# Designing a minibinder for a PrcB family protein

The binder covers a surface of the target where a greasy patch, built from helix, strand and loop residues, lies near a flexible-looking loop and a stretch of strands bearing tyrosines. The target is a protease complex subunit PrcB family protein from Nonlabens sp., possibly a single domain of it, and the minibinder has 67 residues.

Target sequence: MNIVKEKSMIIDTEEKLKEFYTVLNATRSPGFETPKVDFTTQSVIVVAMGQKNTGGYSVSSPRYNLEQHTYEFYYIKPLPNALVTMSMTTPGIVILANQPAQHISIRVSEK

Starting binder sequence: NPESEEEFIEVIVIAKDKNGSLIDKFPLTVSKSFSKEDRIKAARFQLAAMGIDGVPEKDIEVEVEEN

This is the structural model for those sequences.
Amino acid sequence: MNIVKEKSMIIDTEEKLKEFYTVLNATRSPGFETPKVDFTTQSVIVVAMGQKNTGGYSVSSPRYNLEQHTYEFYYIKPLPNALVTMSMTTPGIVILANQPAQHISIRVSEK
Amino acid sequence: NPESEEEFIEVIVIAKDKNGSLIDKFPLTVSKSFSKEDRIKAARFQLAAMGIDGVPEKDIEVEVEEN
């Protein structure tokens, strides 16, 4: 996803979503068009692991913590013996959330 | 309280070019309550994040099937 530093964020405006797509499209021509999102009912969650030297890295599927209103993720690393591509990657996940940003939080943990 | 109960399902995304050739096929986790339109939107977010190249977006056909 072209995000070289580890970060997580909740996108709550069209302007921020366009900025995110500018980053995604940096290595693509023509780029993907920014989707329409109703931010009064939905938000977009981005979890970026940062740049890795190999493939085999990913972010888990989300879990929702009802009591804390929190989307929870963990990092998945390649197993020690896994056959992986030896190329630079920028792994992460993008989630369309069925809640406005002000109602939710993100938690990301290492395994 | 629907906003406080998020149930996820796994769907299979199938992306094809205008000739019907497979570009990619991958699992995706979405809210069980998503409409077909929202499932396709979520799939297109993931395609953009993956950095799919070589096919214009307008020529990418996206199908989403429950696993």
């Amino acid at each position: 996803m072209n995000i070289v530093k580890e970060k997580s964020m909740i996108i709550d405006t069209e302007e921020k979503l366009k900025e995110f797509y500018t980053v995604l499209n940096a290595t693509r021509s023509p780029g993907f068009e920014t989707p329409k999102v109703d931010f009064t009912t939905q938000s977009v969650i981005v979890v970026a692991m940062g740049q890795k030297n190999t493939g085999g890295y990913s972010v888990s599927s989300p879990r929702y913590n009802l009591e804390q209103h929190t989307y929870e993720f963990y990092y998945i690393k390649p197993l020690p013996n896994a056959l992986v591509t030896m190329s630079m990657t920028t792994p992460g996940i993008v989630i369309l959330a069925n809640q406005p940003a002000q109602h939710i939080s993100i938690r990301v943990s290492e395994k | 309280n629907p906003e406080s109960e998020e149930e996820f399902i796994e769907v299979i995304v199938i992306a094809k070019d205008k000739n019907g050739s497979l570009i990619d096929k991958f699992p995706l986790t979405v809210s069980k309550s998503f409409s077909k339109e929202d499932r396709i939107k979520a799939a297109r977010f993931q395609l953009a994040a993956m950095g799919i190249d070589g096919v214009p977006e307008k020529d990418i056909e996206v199908e989403v099937e429950e696993n």

All structures and binding outcomes here are computed, and none is measured. Each design makes one substitution in the running best, which at first is the starting binder.

## 1. F45Y

Phe45, in the binder's first helix, sits among the target's Leu17, Tyr21, Pro35, Val37, Val44 and Val94. What happens when it becomes tyrosine?

Result: Computed binding goes down sharply, and the model finds no reliable placement for the binder. The added hydroxyl is probably costly to bury in such a greasy pocket.

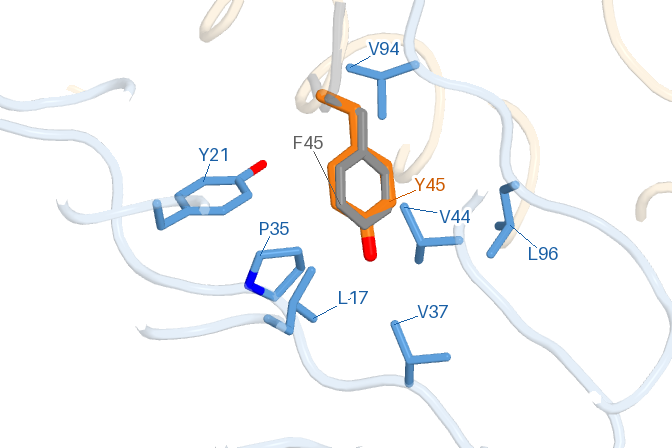
F45Y beside target Leu17, Tyr21, Val44 and Val94, with the old side chain gray, the new one orange and target residues blue. Dashes in these pictures mark polar contacts in a single prediction; the text follows the consensus of the predictions, so the two can differ.

## 2. E57F

The binder's loop residue Glu57 rests against target Phe32 and hydrogen-bonds to the backbone of target Glu33. How does phenylalanine fare here?

Result: The substitution is predicted to diminish binding greatly. Phe57 still meets Phe32, but the hydrogen bond is gone, and ring contact apparently cannot replace it.

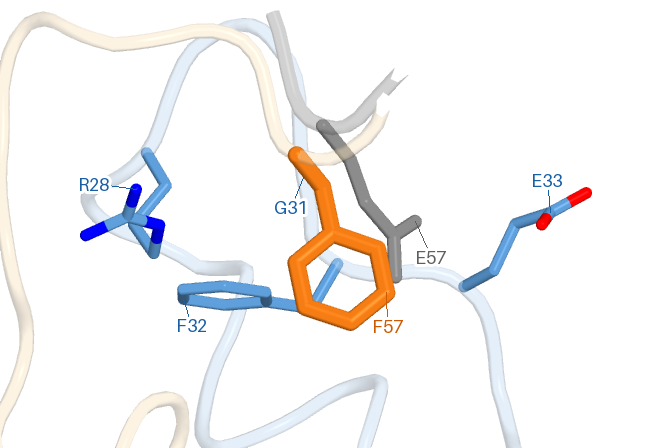
E57F with target Arg28, Gly31, Phe32 and Glu33.

## 3. F45H

Binder Phe45 fills the pocket around target Leu17, Tyr21 and Val94. What does histidine do in its place?

Result: Computed binding goes down steeply, leaving the binder's position uncertain. Histidine is smaller and more polar, and its nitrogens would likely lack partners in this pocket.

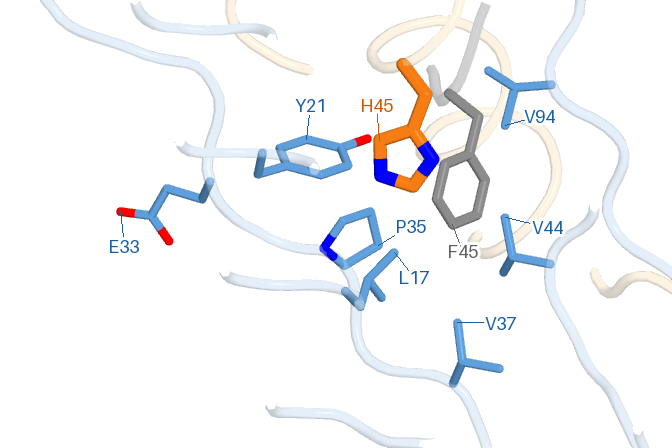
F45H laid onto the earlier design's pose, with target Leu17, Tyr21, Val44 and Val94.

## 4. E5M

Glu5, in a loop near the binder's N-terminus, only grazes target Leu66. What follows from a change to methionine?

Result: Computed binding holds level, and the starting binder remains the running best. Met5 makes no lasting contact with the target, suggesting that this position lies outside the working interface.

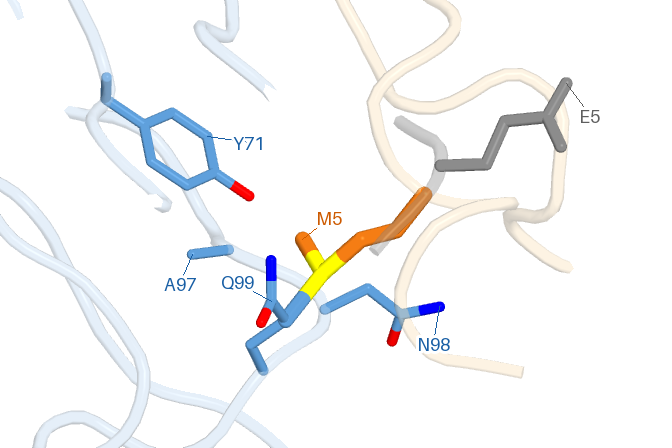
E5M, with the old binder laid onto the new pose, near target Tyr71, Asn98 and Gln99.

## 5. A48F

Ala48, in the binder's first helix, lies against target Tyr21 and Phe32. How does the design respond to phenylalanine there?

Result: A large drop in binding is predicted. Phe48 keeps both neighbors and also reaches target Leu24 and Arg28, while binder Gln46 gains a hydrogen bond to the backbone of target Val94. These contacts do not explain the drop, though the ring may crowd a space suited to alanine.

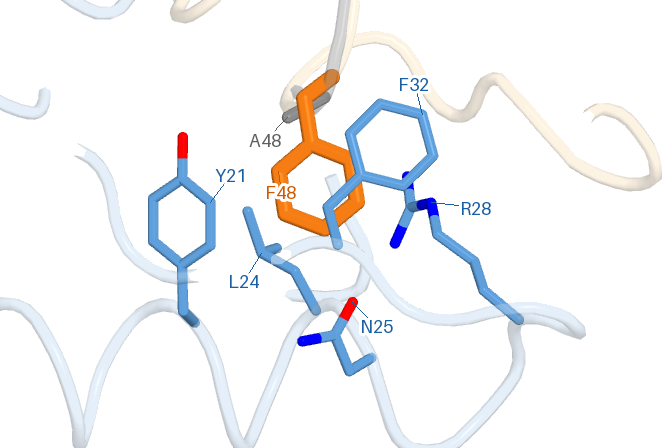
A48F among target Tyr21, Leu24, Arg28 and Phe32.

## 6. D38Y

Asp38, in the same binder helix, hydrogen-bonds to target Gln42. What is the effect of tyrosine?

Result: Computed binding goes down by a wide margin. Tyr38 leans on Gln42 without the hydrogen bond, and binder Val55 loses its backbone bond to target Arg28. A short polar side chain seems a better match for the glutamine.

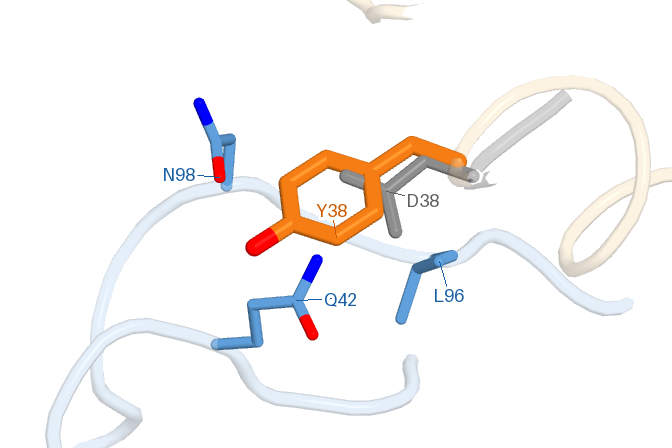
D38Y with target Gln42, Leu96 and Asn98.

## 7. E57Y

Binder Glu57 touches target Phe32 and bonds to the backbone of target Glu33. How does tyrosine, a ring bearing a hydroxyl, compare?

Result: It is predicted to diminish binding severely. Tyr57 keeps the Phe32 contact but not the hydrogen bond. Binder Pro56 now meets target Pro30, while binder Ile52 and Val55 lose their backbone bonds to target Arg28. The loop probably shifts, with the hydroxyl unable to stand in for the carboxylate.

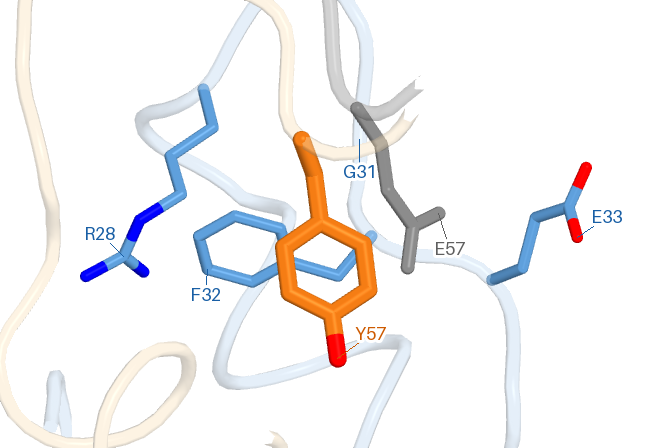
E57Y with target Arg28, Gly31, Phe32 and Glu33.

## 8. F8M

Phe8, on the binder's first strand, contacts target Pro62, Arg63 and Tyr71. What happens with methionine?

Result: Computed binding goes up, and this design becomes the running best. Met8 lies against target Tyr64 and Tyr71. Binder Glu3 gains contact with target Leu66, binder Glu6 with target Gln99 and binder Lys41 with target Pro35, while binder Thr29 stops resting on target Ser61. A slimmer hydrophobic side chain may let the strand settle more comfortably.

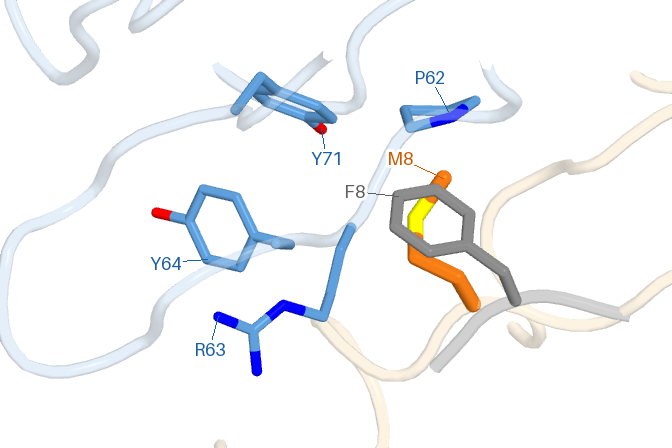
F8M with target Pro62, Arg63, Tyr64 and Tyr71.

## 9. R44F

Arg44, in the binder's first helix, just brushes target Tyr21. What does phenylalanine do here?

Result: Computed binding is essentially unchanged, so Arg44 stays. Phe44 meets target Phe32, as do binder Leu47 and Ile60. Extra hydrophobic contact at this edge appears to add little.

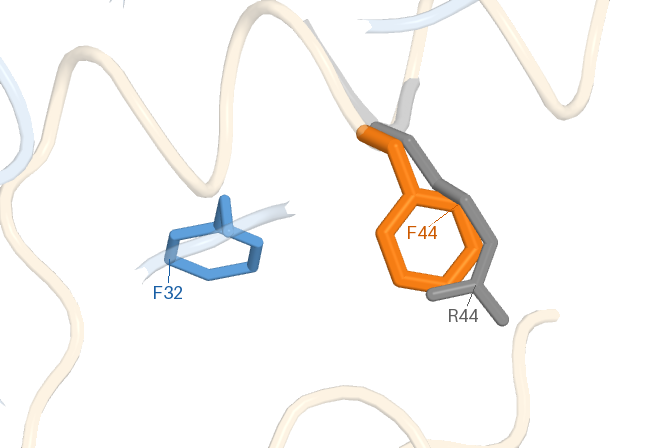
R44F beside target Phe32.

## 10. E3F

In the running best, the binder's loop residue Glu3 rests on target Leu66. How does phenylalanine fare?

Result: No real change in binding is predicted, and Glu3 is kept. Phe3 finds no stable partner, and binder Glu6 loses its contact with target Leu66 and its hydrogen bond to target Gln99. Those interactions seem dispensable.

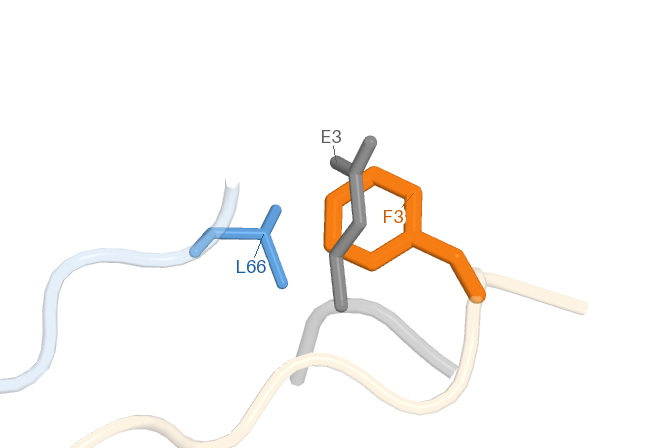
E3F near target Leu66.

## 11. M8L

Met8 of the binder's first strand touches target Tyr64 and Tyr71. What follows when it becomes leucine?

Result: The substitution is predicted to boost binding, giving a new running best. Leu8 keeps both tyrosines and also reaches target Pro62 and Arg63. In the binder's first helix, Ala42 gains contact with target Leu96, Ala49 with target Met1, and Gln46 hydrogen-bonds to the backbone of target Val94. Binder Glu3 and Glu6 leave target Leu66, and Glu6 loses its bond to target Gln99. Compact, branched leucine probably fits this spot better than either a long chain or a ring.

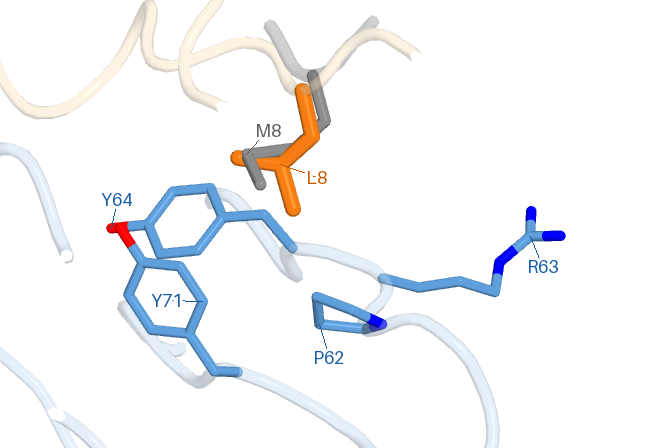
M8L with target Pro62, Arg63, Tyr64 and Tyr71.

## 12. V55W

The binder's loop residue Val55 hydrogen-bonds through its backbone to target Arg28. What is the effect of tryptophan?

Result: Computed binding stays about where it was, and Val55 is retained. Trp55 makes the same backbone bond and adds no contact, so its side chain probably points away from the target.

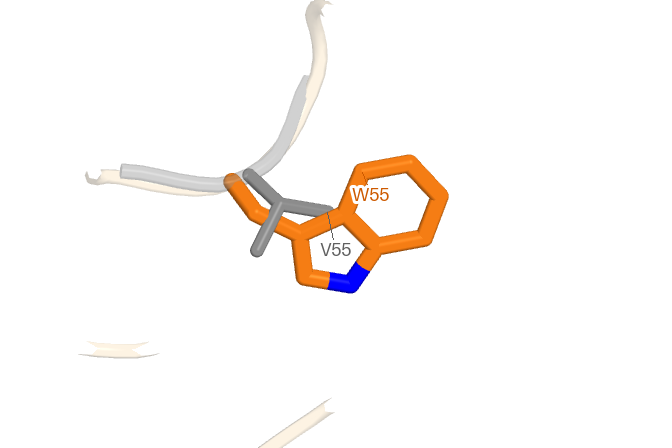
V55W, with no target residue close enough to be drawn.

## 13. I52Q

Ile52, in the same binder loop, also uses its backbone to bond to target Arg28. How does glutamine compare?

Result: The predicted effect on binding is negligible, and Ile52 stays. Gln52 only skims target Arg28 and Phe32 and lacks the hydrogen bond, which suggests that this bond alone matters little.

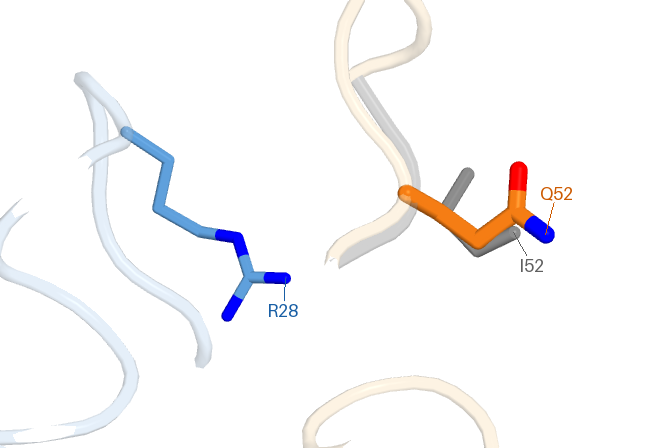
I52Q beside target Arg28.

## 14. F45Y

With Leu8 in place, binder Phe45 touches target Leu96 as well as its original pocket. What does tyrosine do in this setting?

Result: Computed binding again goes down sharply. This time Tyr45 is modelled in the pocket, with the same neighbors except Leu96, and binder Lys41 loses contact with target Pro35. The ring can evidently enter, so the likely cost is burying its hydroxyl.

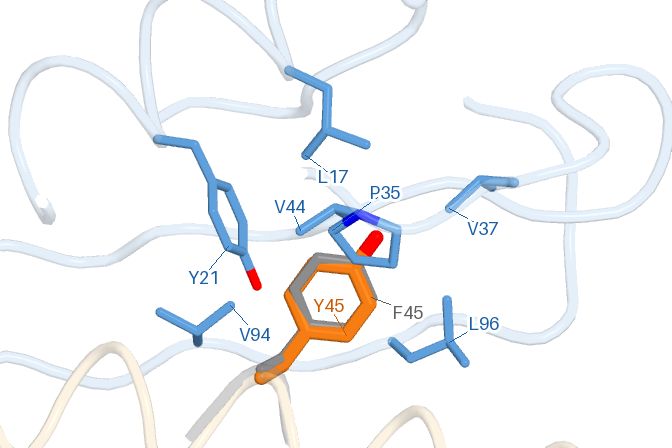
F45Y among target Leu17, Tyr21, Pro35, Val37, Val44, Val94 and Leu96.

## 15. T29M

Thr29, on the binder's second strand, lies against target Pro62. How does the design respond to methionine?

Result: Computed binding is much the same, so Thr29 remains. Met29 touches Pro62 too, and its extra length seems to find nothing more to hold.

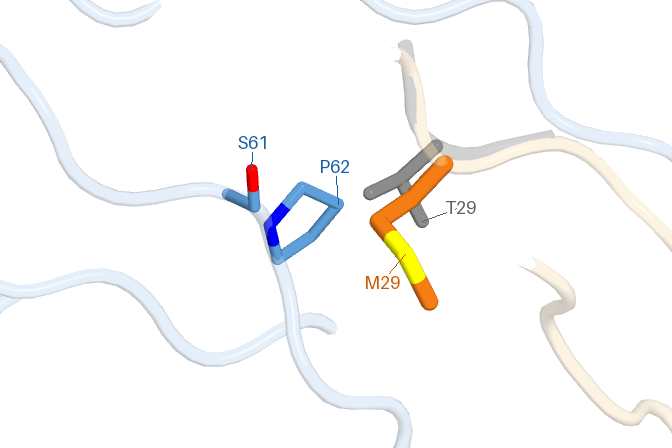
T29M with target Ser61 and Pro62.

## 16. F45E

Binder Phe45 is enclosed by target residues including Leu17, Tyr21, Val94 and Leu96. What happens when it becomes glutamate?

Result: The substitution is predicted to diminish binding drastically, and no dependable arrangement of the complex emerges. Glutamate removes the ring and would put a charge among nonpolar side chains, consistent with the pocket disfavoring polar groups.

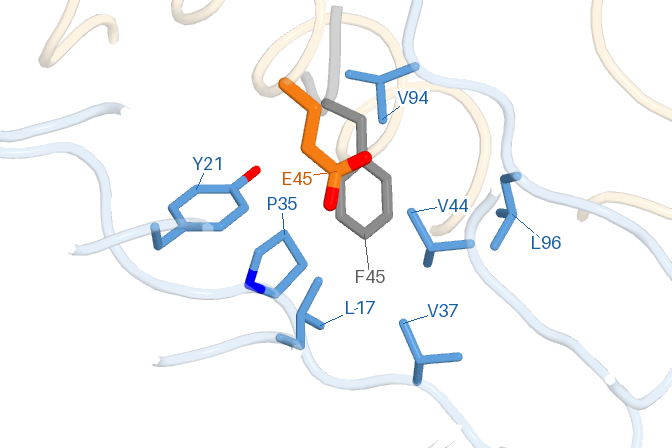
F45E laid onto the earlier design's pose, with target Leu17, Tyr21, Val94 and Leu96.

## 17. E57K

Binder Glu57 still meets target Phe32 and bonds to the backbone of target Glu33. What does reversing its charge with lysine do?

Result: Computed binding goes down. Lys57 lies along target Gly31, Phe32 and Glu33 without the hydrogen bond. Binder Ala49 also loses target Met1, and binder Ile52 its bond to target Arg28. Every replacement at position 57 drops the Glu33 bond, suggesting that the carboxylate is what counts.

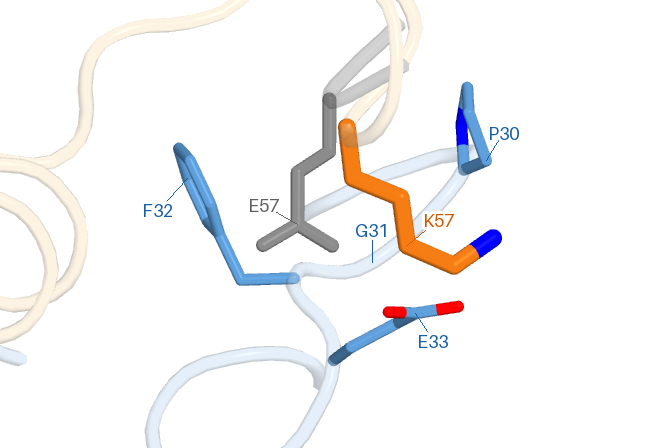
E57K with target Pro30, Gly31, Phe32 and Glu33.

## 18. E3K

In the running best, binder Glu3 now hydrogen-bonds to target His103. How does lysine fare in this loop?

Result: Computed binding hardly moves, and Glu3 is kept. Lys3 touches target Asn98 and Gln99, bonding to the latter through its backbone. Binder Pro2 meets target His69 and His103, and the backbone of binder Ala48 bonds to target Arg28. The N-terminal loop appears able to swap partners at little cost.

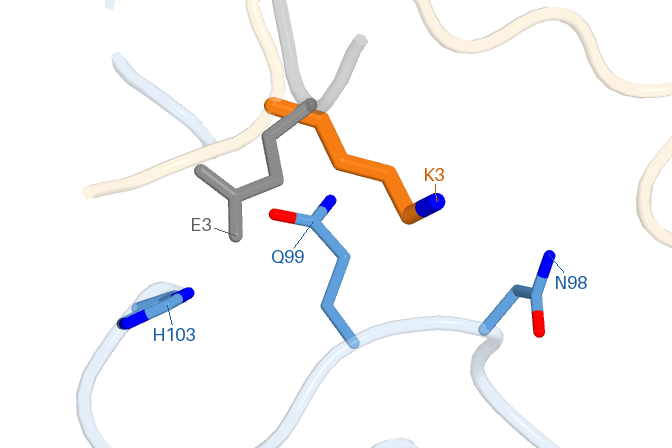
E3K with target Asn98, Gln99 and His103.

## The best design

The best design overall is design 11, which differs from the start only by F8L, reached through methionine. Its computed binding is far above that of the starting binder, and its interface is modelled with confidence.

Final binder sequence: NPESEEELIEVIVIAKDKNGSLIDKFPLTVSKSFSKEDRIKAARFQLAAMGIDGVPEKDIEVEVEEN

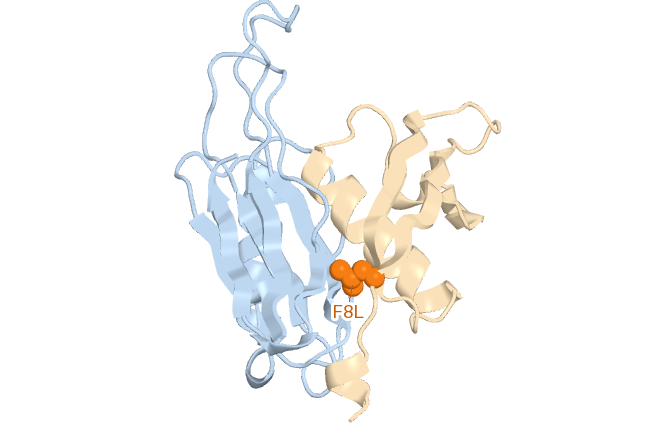
The final complex, with the target pale blue, the binder pale orange and the F8L side chain as orange spheres.

## What this target wants from a binder

The predictions favor phenylalanine at binder position 45, buried among target Leu17, Tyr21, Pro35, Val37, Val44, Val94 and Leu96. At binder position 8 they favor a compact aliphatic side chain against target Pro62, Arg63, Tyr64 and Tyr71, with leucine ahead of methionine and methionine ahead of phenylalanine.

They also favor keeping two acidic hydrogen-bonding residues on the binder: Glu57 for the backbone of target Glu33, and Asp38 for target Gln42. Binder position 48, facing target Tyr21 and Phe32, seems best left small. Binder positions 3, 5, 29, 44, 52 and 55 tolerate the substitutions tried, without a predicted gain.

The changes to avoid, according to the predictions, are polar or charged groups at binder position 45, the bulky rings tried at 38, 48 and 57, and a positive charge at 57.